# Mutations in a minibinder against a MaoC-like domain-containing protein

Target, MaoC-like domain-containing protein: MGISYEDLEVGSRTEVGKHRFTADEIVTFAQAYDPQPFHVDAQAAKSSMFGGLVASGWHTCSVFMGMLVRGVLQGSTSMGSPGIEEIRWIKPVRAGDTITMYNKILDKRLSESKPDRGIVTTEWEGVDEQGETVITVRSKVIFGLRSPQVRA

Starting binder: SFVMTAKEFRAQMLSMAESLLRRYEERRRNRDGDSPEDEEIDRTLYETAQENLALAEFFGGEDSELWKALD

Predicted starting complex, target first:
């Protein structure tokens, strides 16, 4: 049975998935969309402020959000999101890094006007193998209720 | 309250998917066969583009019925 509003616990932090960023995929993505020297050329990257090849922030975001779709949203009662409240690229993602995604439930509330749904405030957190946060995304997601609310 | 609305984030995801798919198609048109490296590059382009398209679907733009839940 998929995730519904009632299954979400405020304060929880749940592992969603992991992704290893290889040098080849970093270069491949960046050549197509974000071809800055330190994303596409290992030698140029060594001379840069990063000291080595790093993933485009948009590549990190794309992969990170893809894990969310596959790990949380598919099969759930999710109805979508009105937007992104905050994206923070906190730490570079380097070739060879494995990033673990966590889904954090910050708040939830029932809709007053629509008895079949609630609004969930989430923070999606990517963490490297050293336990340091590399990206956070805060958003609202609308989830349906398994048992719609009834007015008293 | 949003740094990116659903419409803006959707547009970003579609732009990225378009660029990835364009490169995917160009690479396949311009060679006679596939090496293991070509297959890996093509898979990265295609699968990442599909993830972006799925995200664009999830952020379906401004829908007055959906946003009424934010009242």
């Amino acid at each position: 049975m998929g995730i519904s509003y009632e299954d979400l616990e405020v304060g929880s932090r749940t592992e969603v998935g992991k992704h290893r960023f290889t040098a080849d995929e970093i270069v491949t993505f960046a050549q197509a969309y974000d071809p800055q020297p330190f994303h596409v050329d290992a030698q140029a990257a060594k001379s840069s402020m990063f000291g080595g090849l790093v993933a485009s922030g948009w590549h990190t975001c794309s992969v990170f959000m893809g894990m969310l779709v596959r790990g949380v949203l598919q099969g759930s009662t999710s109805m979508g999101s009105p937007g992104i409240e905050e994206i923070r690229w906190i730490k570079p993602v380097r070739a060879g890094d494995t990033i673990t995604m966590y889904n954090k439930i910050l708040d939830k509330r029932l809709s007053e006007s629509k008895p079949d749904r609630g609004i969930v405030t989430t923070e999606w957190e990517g963490v490297d193998e050293q336990g340091e946060t590399v990206i956070t995304v805060r958003s609202k997601v609308i989830f349906g209720l398994r048992s719609p609310q009834v007015r008293a | 309250s949003f740094v990116m609305t659903a419409k803006e984030f959707r547009a970003q995801m579609l732009s990225m998917a378009e660029s990835l798919l364009r490169r995917y198609e160009e690479r396949r048109r311009n060679r006679d066969g596939d090496s293991p490296e070509d297959e890996e590059i093509d898979r990265t382009l295609y699968e990442t583009a599909q993830e972006n398209l799925a995200l664009a679907e999830f952020f379906g733009g401004e829908d007055s019925e959906l946003w009424k839940a934010l009242d």

All structures and binding effects described here are computed, not measured.

## L20I

Binder L20, in helix 1, rests against target F29. The L20I candidate's affinity is estimated to be lower than that of the running best, the starting binder. No reliable complex emerges; branching nearer the backbone may fit F29 less well.

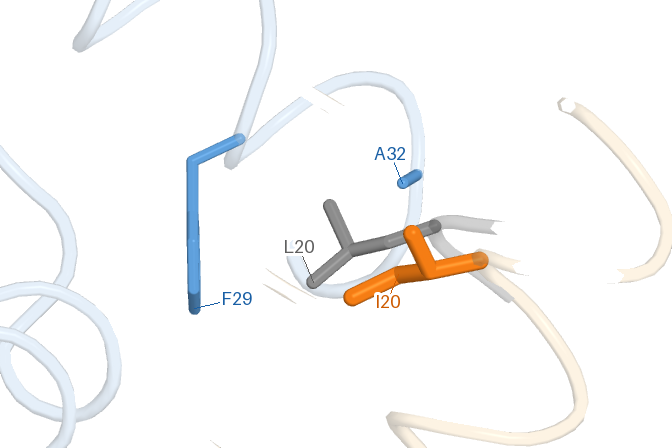
L20I beside target F29 and A32, with the old side chain gray, the new one orange and target residues blue. These views use one predicted model apiece and draw its polar contacts as dashes; the description keeps to bonds found in a majority of the models.

## F59L and D71P

Binder F59, in helix 2, lies against target S81, G83 and I84, while terminal D71 hydrogen-bonds to target S113. According to the prediction, F59L with D71P makes the binder worse at holding the target. The pose is uncertain, and either the lost ring or the proline could be responsible.

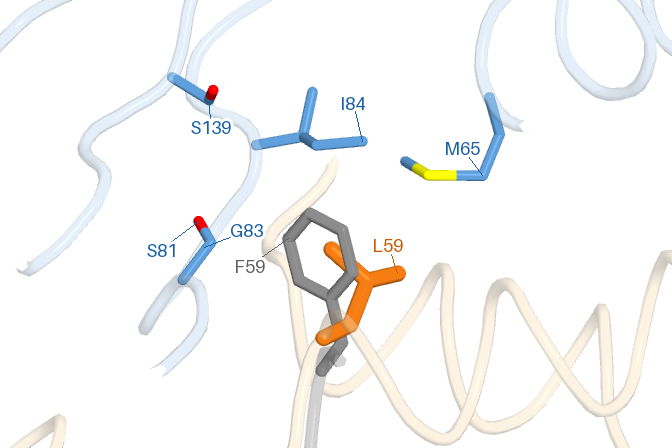
F59L with target M65, S81, G83 and I84.

## F2L, S19D, F58Y and L66E

Binder F2 covers target P82 through E85, and S19 grazes target A32 and Y33. Binder F58 meets target L73, G80, S81 and V141; L66 meets target M79, G80 and I142. This combination is flagged for a possible affinity loss. It yields no dependable pose. Placing a charge at the nonpolar L66 contact is one plausible cost.

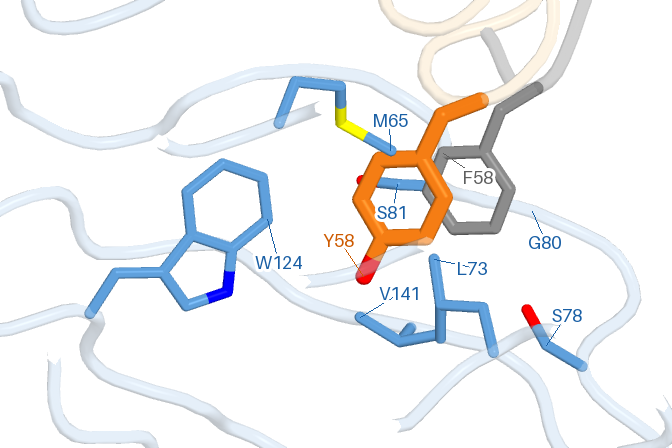
F58Y with target L73, S81, W124 and V141.

## V3M, A6D, A54S and D71S

Binder V3 and A6 form backbone hydrogen bonds with target I84 and P82, respectively. Binder A54 has no consistent contact, and D71 bonds to target S113. Together, the mutations are predicted to weaken binding. The binder cannot be placed reliably; aspartate may suit the P82 surface poorly, but its effect is not isolated.

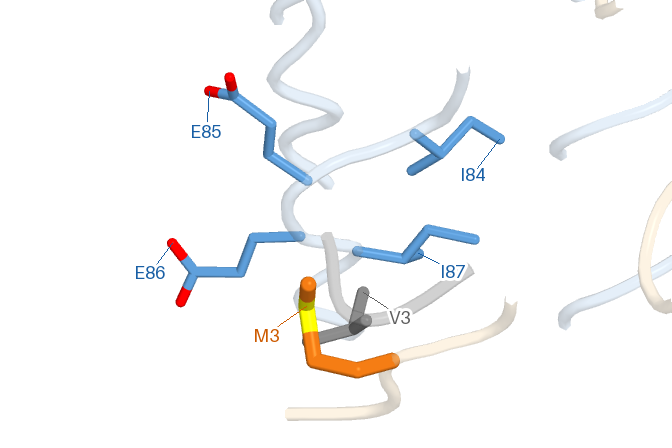
V3M along target I84, E85, E86 and I87.

## Q12K

Binder Q12, in helix 1, hydrogen-bonds to target Y33 and touches W58. The Q12K candidate's affinity is estimated to be close to that of the running best, which stays unchanged. Lysine keeps both interactions and also leans on Y33, suggesting that either long, polar-tipped side chain serves.

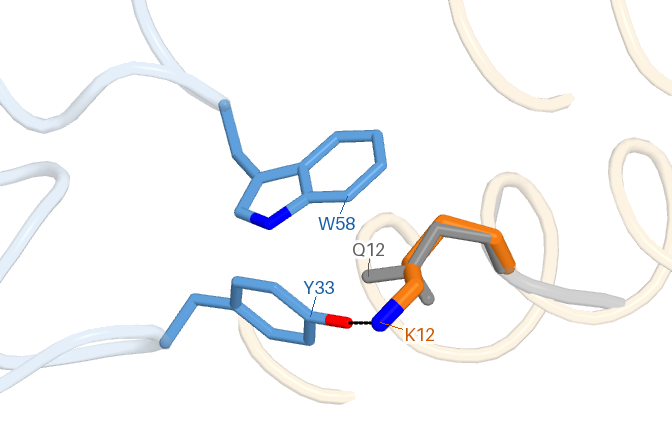
Q12K with target Y33 and W58.

## F58N

Binder F58, in helix 2, sits among target L73, G80, S81 and V141. According to the prediction, F58N makes the binder worse at holding the target. No clear binding mode remains, probably because a small amide cannot replace the ring in this largely nonpolar site.

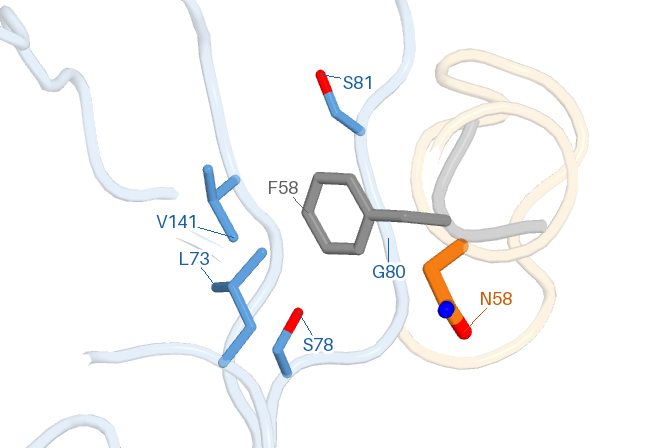
F58N, laid onto the earlier design's pose, with target L73, G80, S81 and V141.

## M16I

Binder M16, in helix 1, contacts the target aromatics F29, Y33 and W58. M16I is flagged for a large possible affinity gain and becomes the running best. Isoleucine meets the same residues, so the contacts alone do not explain the gain; a compact, less flexible side chain may fit the rings better. Elsewhere, binder D71 now approaches the like-charged target E112.

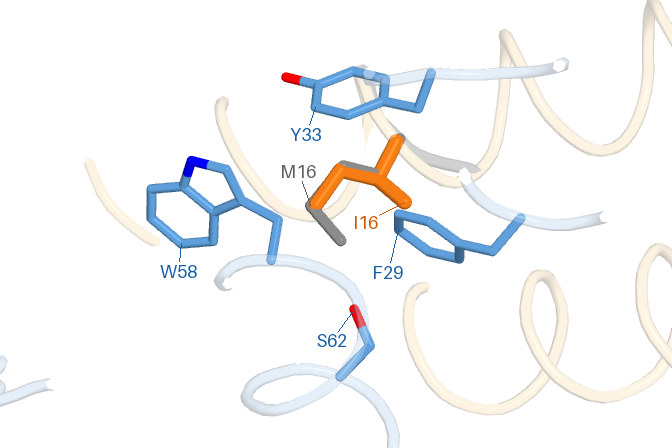
M16I with target F29, Y33, W58 and S62.

## E51V, L55A, F58M and F59Y

In binder helix 2, E51 forms a salt bridge with target R70 and L55 touches target M65 and V69. Binder F58 and F59 flank target S81. These mutations are predicted to weaken binding greatly. The pose becomes unreliable, perhaps because the bridging charge is removed while both phenylalanines are altered.

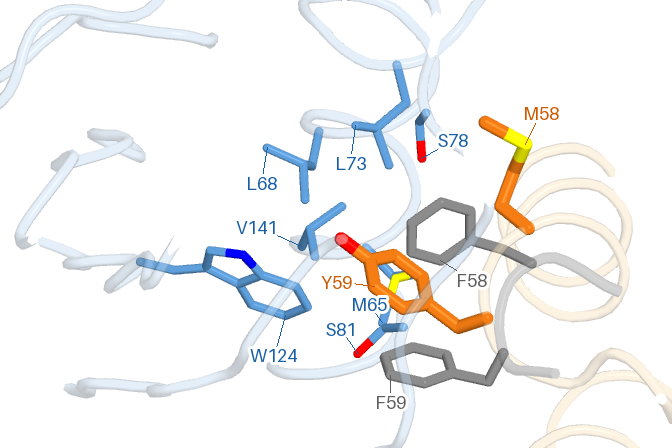
F59Y and F58M with target M65, L73, S81, W124 and V141.

## F2I

Binder F2, in the N-terminal strand, spans target P82, G83, I84 and E85. The F2I candidate's affinity is estimated to be far lower than that of the running best. Isoleucine only brushes I84 and E85, and binder V3 loses its packing against target I84. The ring probably helps seat the strand in this design.

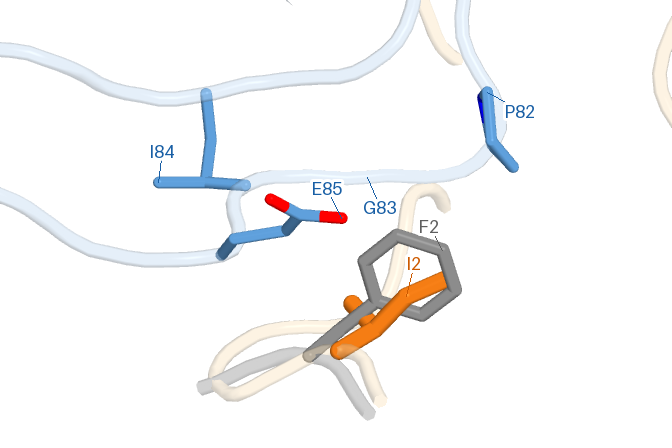
F2I with target P82, G83, I84 and E85.

## F58N and L70A

Binder F58 occupies the site by target L73 and V141, and L70, in helix 3, touches target P82 and I119. According to the prediction, F58N with L70A makes the binder much worse at holding the target. No trustworthy complex forms. Both remove nonpolar bulk, and since F58N was already unfavorable alone, the share of L70A is unknown.

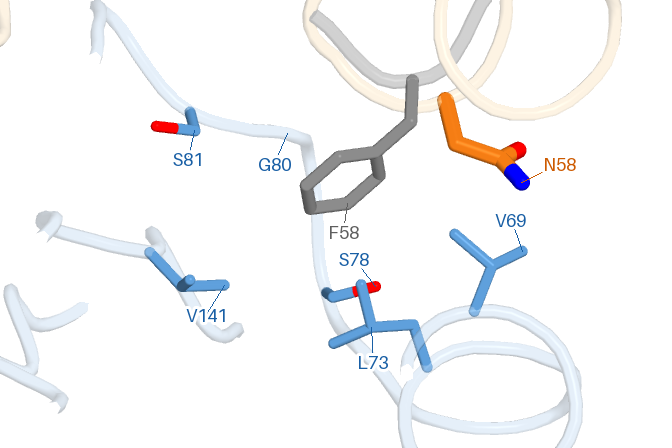
F58N, laid onto the earlier design's pose, with target V69, L73, S81 and V141.

## A6L, Q12Y, I16M and D71T

Binder A6 adjoins target P82, Q12 and I16 share target Y33 and W58, and D71 hydrogen-bonds to target E112 and S113. The set is flagged for a large possible affinity loss. Its placement is uncertain. Reversing M16I likely contributes, and the bulkier residues at 6 and 12 may crowd the interface.

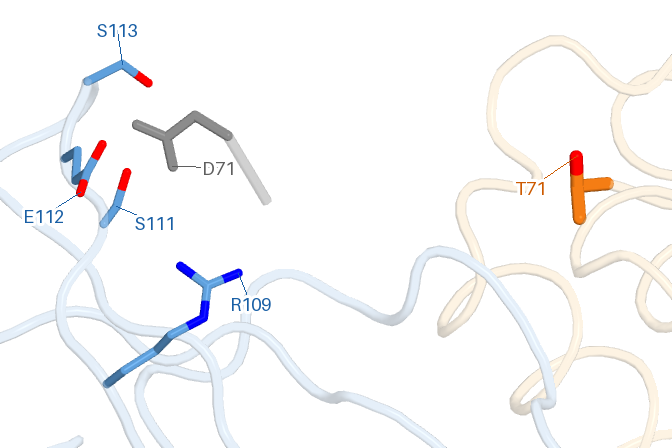
D71T, laid onto the earlier design's pose, with target R109, S111, E112 and S113.

## F2M, S19G, G60F and D71P

Binder F2 covers target P82 through E85, S19 skims target A32 and Y33, loop residue G60 has no regular contact, and D71 engages target E112 and S113. These mutations are predicted to weaken binding sharply. No pose is dependable. Besides the loss of the F2 ring, adding glycine to a helix and removing it from a loop could disturb the fold.

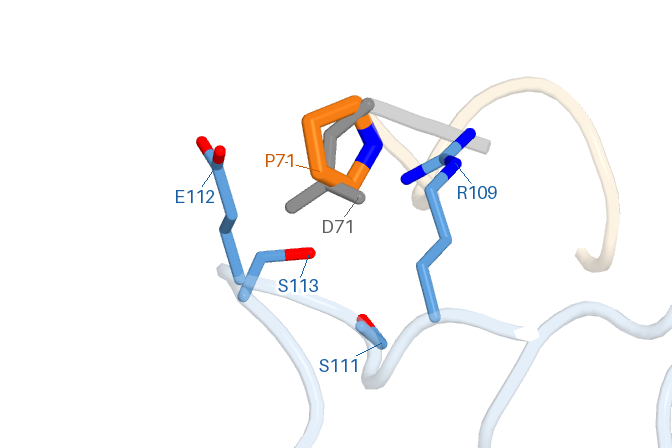
D71P with target R109, S111, E112 and S113.

## F9M and I16S

In binder helix 1, F9 touches target C61 and I84, and I16 touches target F29, Y33 and W58. This candidate's affinity is estimated to be far lower than that of the running best. The complex is poorly defined. Serine probably leaves the aromatic patch uncovered, although F9M may also matter.

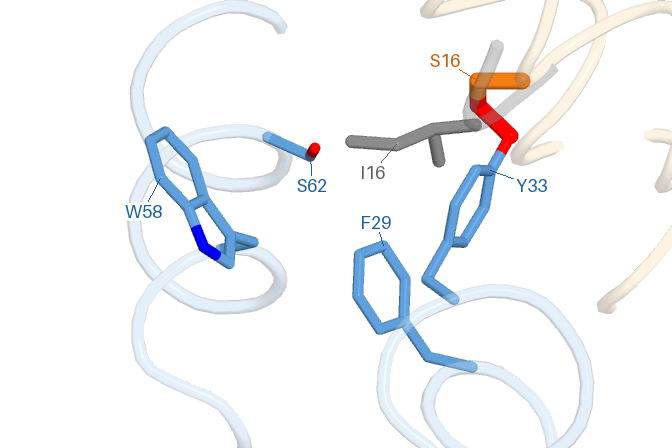
I16S with target F29, Y33, W58 and S62.

## F2I, E51D, N52A and A69S

Binder F2 lies along target P82 through E85, E51 pairs with target R70, and N52 hydrogen-bonds to target S62. Binder A69, in helix 3, currently lacks a stable contact. According to the prediction, these mutations make the binder better at holding the target, and all are carried forward.

Binder S69 hydrogen-bonds to target R117, makes a backbone hydrogen bond with S111 and touches I142. Binder D51 keeps the salt bridge. Binder A52 loses target S62, which binder L55 now reaches. Binder I2 still makes only light contact. Because F2I alone was strongly unfavorable, the other mutations presumably compensate, possibly through the bonds at S69.

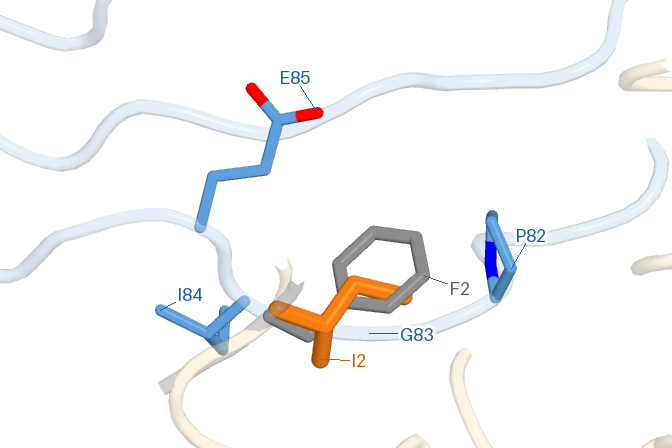
F2I with target P82, G83, I84 and E85.

## A6K, I16L, L55F and L66F

Binder A6 touches target P82, and I16 sits against target F29, Y33 and W58. Binder L55 meets target S62, M65, G66 and V69; L66 meets target M79 through S81 and I142. The combination is flagged for a large possible affinity loss. No convincing pose results. Larger side chains may overfill these sites, but no single cause is established.

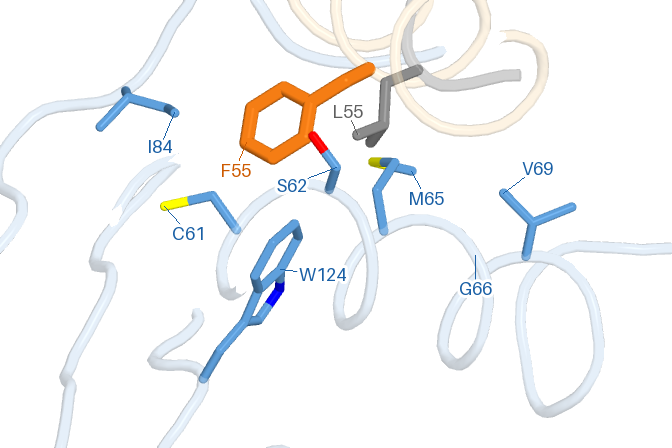
L55F with target S62, M65, G66 and V69.

## L55A and D71R

Binder L55 lies against target S62, M65, G66 and V69. Binder D71 hydrogen-bonds to target S111 through S113 but sits near the negative charge of E112. The pair is predicted to strengthen binding and joins the running best.

Binder A55 retains only target M65, and R71 forms a backbone hydrogen bond with target S113. Binder A54, F58 and W67 newly reach target V69, S78 and G80, respectively, while binder L66 loses target G80 and S81. Alanine may let helix 2 settle differently, and arginine removes the like-charge pairing. Neither is tested alone, and L55A also appeared in an unfavorable combination.

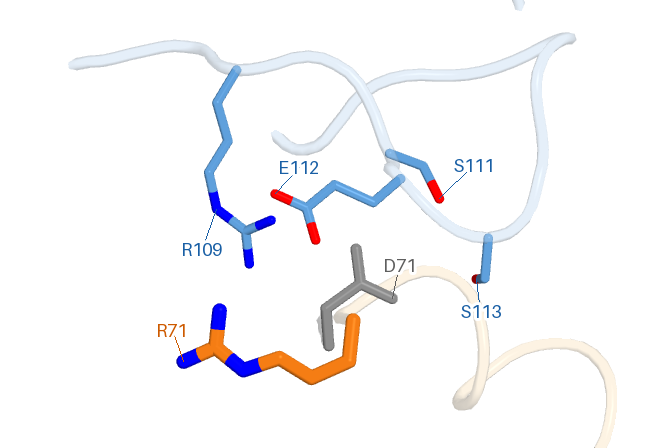
D71R with target R109, S111, E112 and S113.

## S15A and I41V

Binder S15, in helix 1, and I41, in helix 2, only graze target Y33 and T28, respectively. This candidate's affinity is estimated to be close to that of the running best, which is retained. Both contacts remain marginal, probably explaining the tolerance. Binder W67 loses target G80 and R71 loses its bond to target S113, without evident cost.

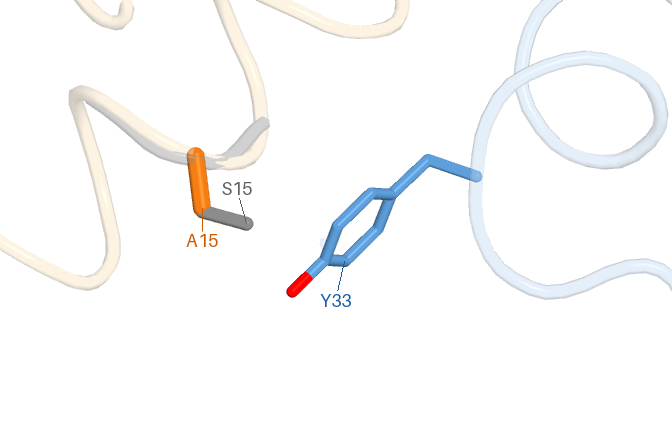
S15A beside target Y33.

## Final design

The best design carries F2I, M16I, E51D, N52A, L55A, A69S and D71R: SIVMTAKEFRAQMLSIAESLLRRYEERRRNRDGDSPEDEEIDRTLYETAQDALAAAEFFGGEDSELWKSLR

Its predicted binding is far better than that of the starting binder, and its interface is modelled with confidence. Here binder I2 forms a backbone hydrogen bond with target I87 and touches W89, suggesting that the strand has shifted.

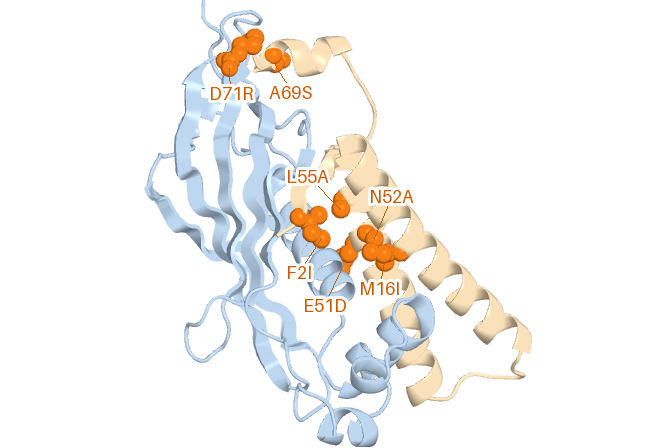
The final complex, with the target pale blue, the binder pale orange and side chains that differ from the start as orange spheres.

## What the predictions favor

On the target's aromatic patch of F29, Y33 and W58, the predictions favor isoleucine at binder position 16, the clearest single gain. Beside it, they favor leucine over isoleucine at 20 and accept glutamine or lysine at 12. Phenylalanine at 58 suits the site by target L73 and V141. Binder F9, F59, L66 and L70 supply further nonpolar contacts, though each was changed only in combinations.

The best design also keeps an acid at binder position 51 for target R70, and backbone bonds from the N-terminal strand to target I84 and I87. It has alanine at 55, serine at 69 for target R117, and arginine at 71 near target E112, all supported only jointly with other mutations.

The predictions disfavor a small polar residue at binder position 58 and, less certainly, polar residues at 16 or 66 and extra bulk at 6 or 55. Position 2 depends on context: replacing its phenylalanine with isoleucine is costly alone but tolerated alongside other changes.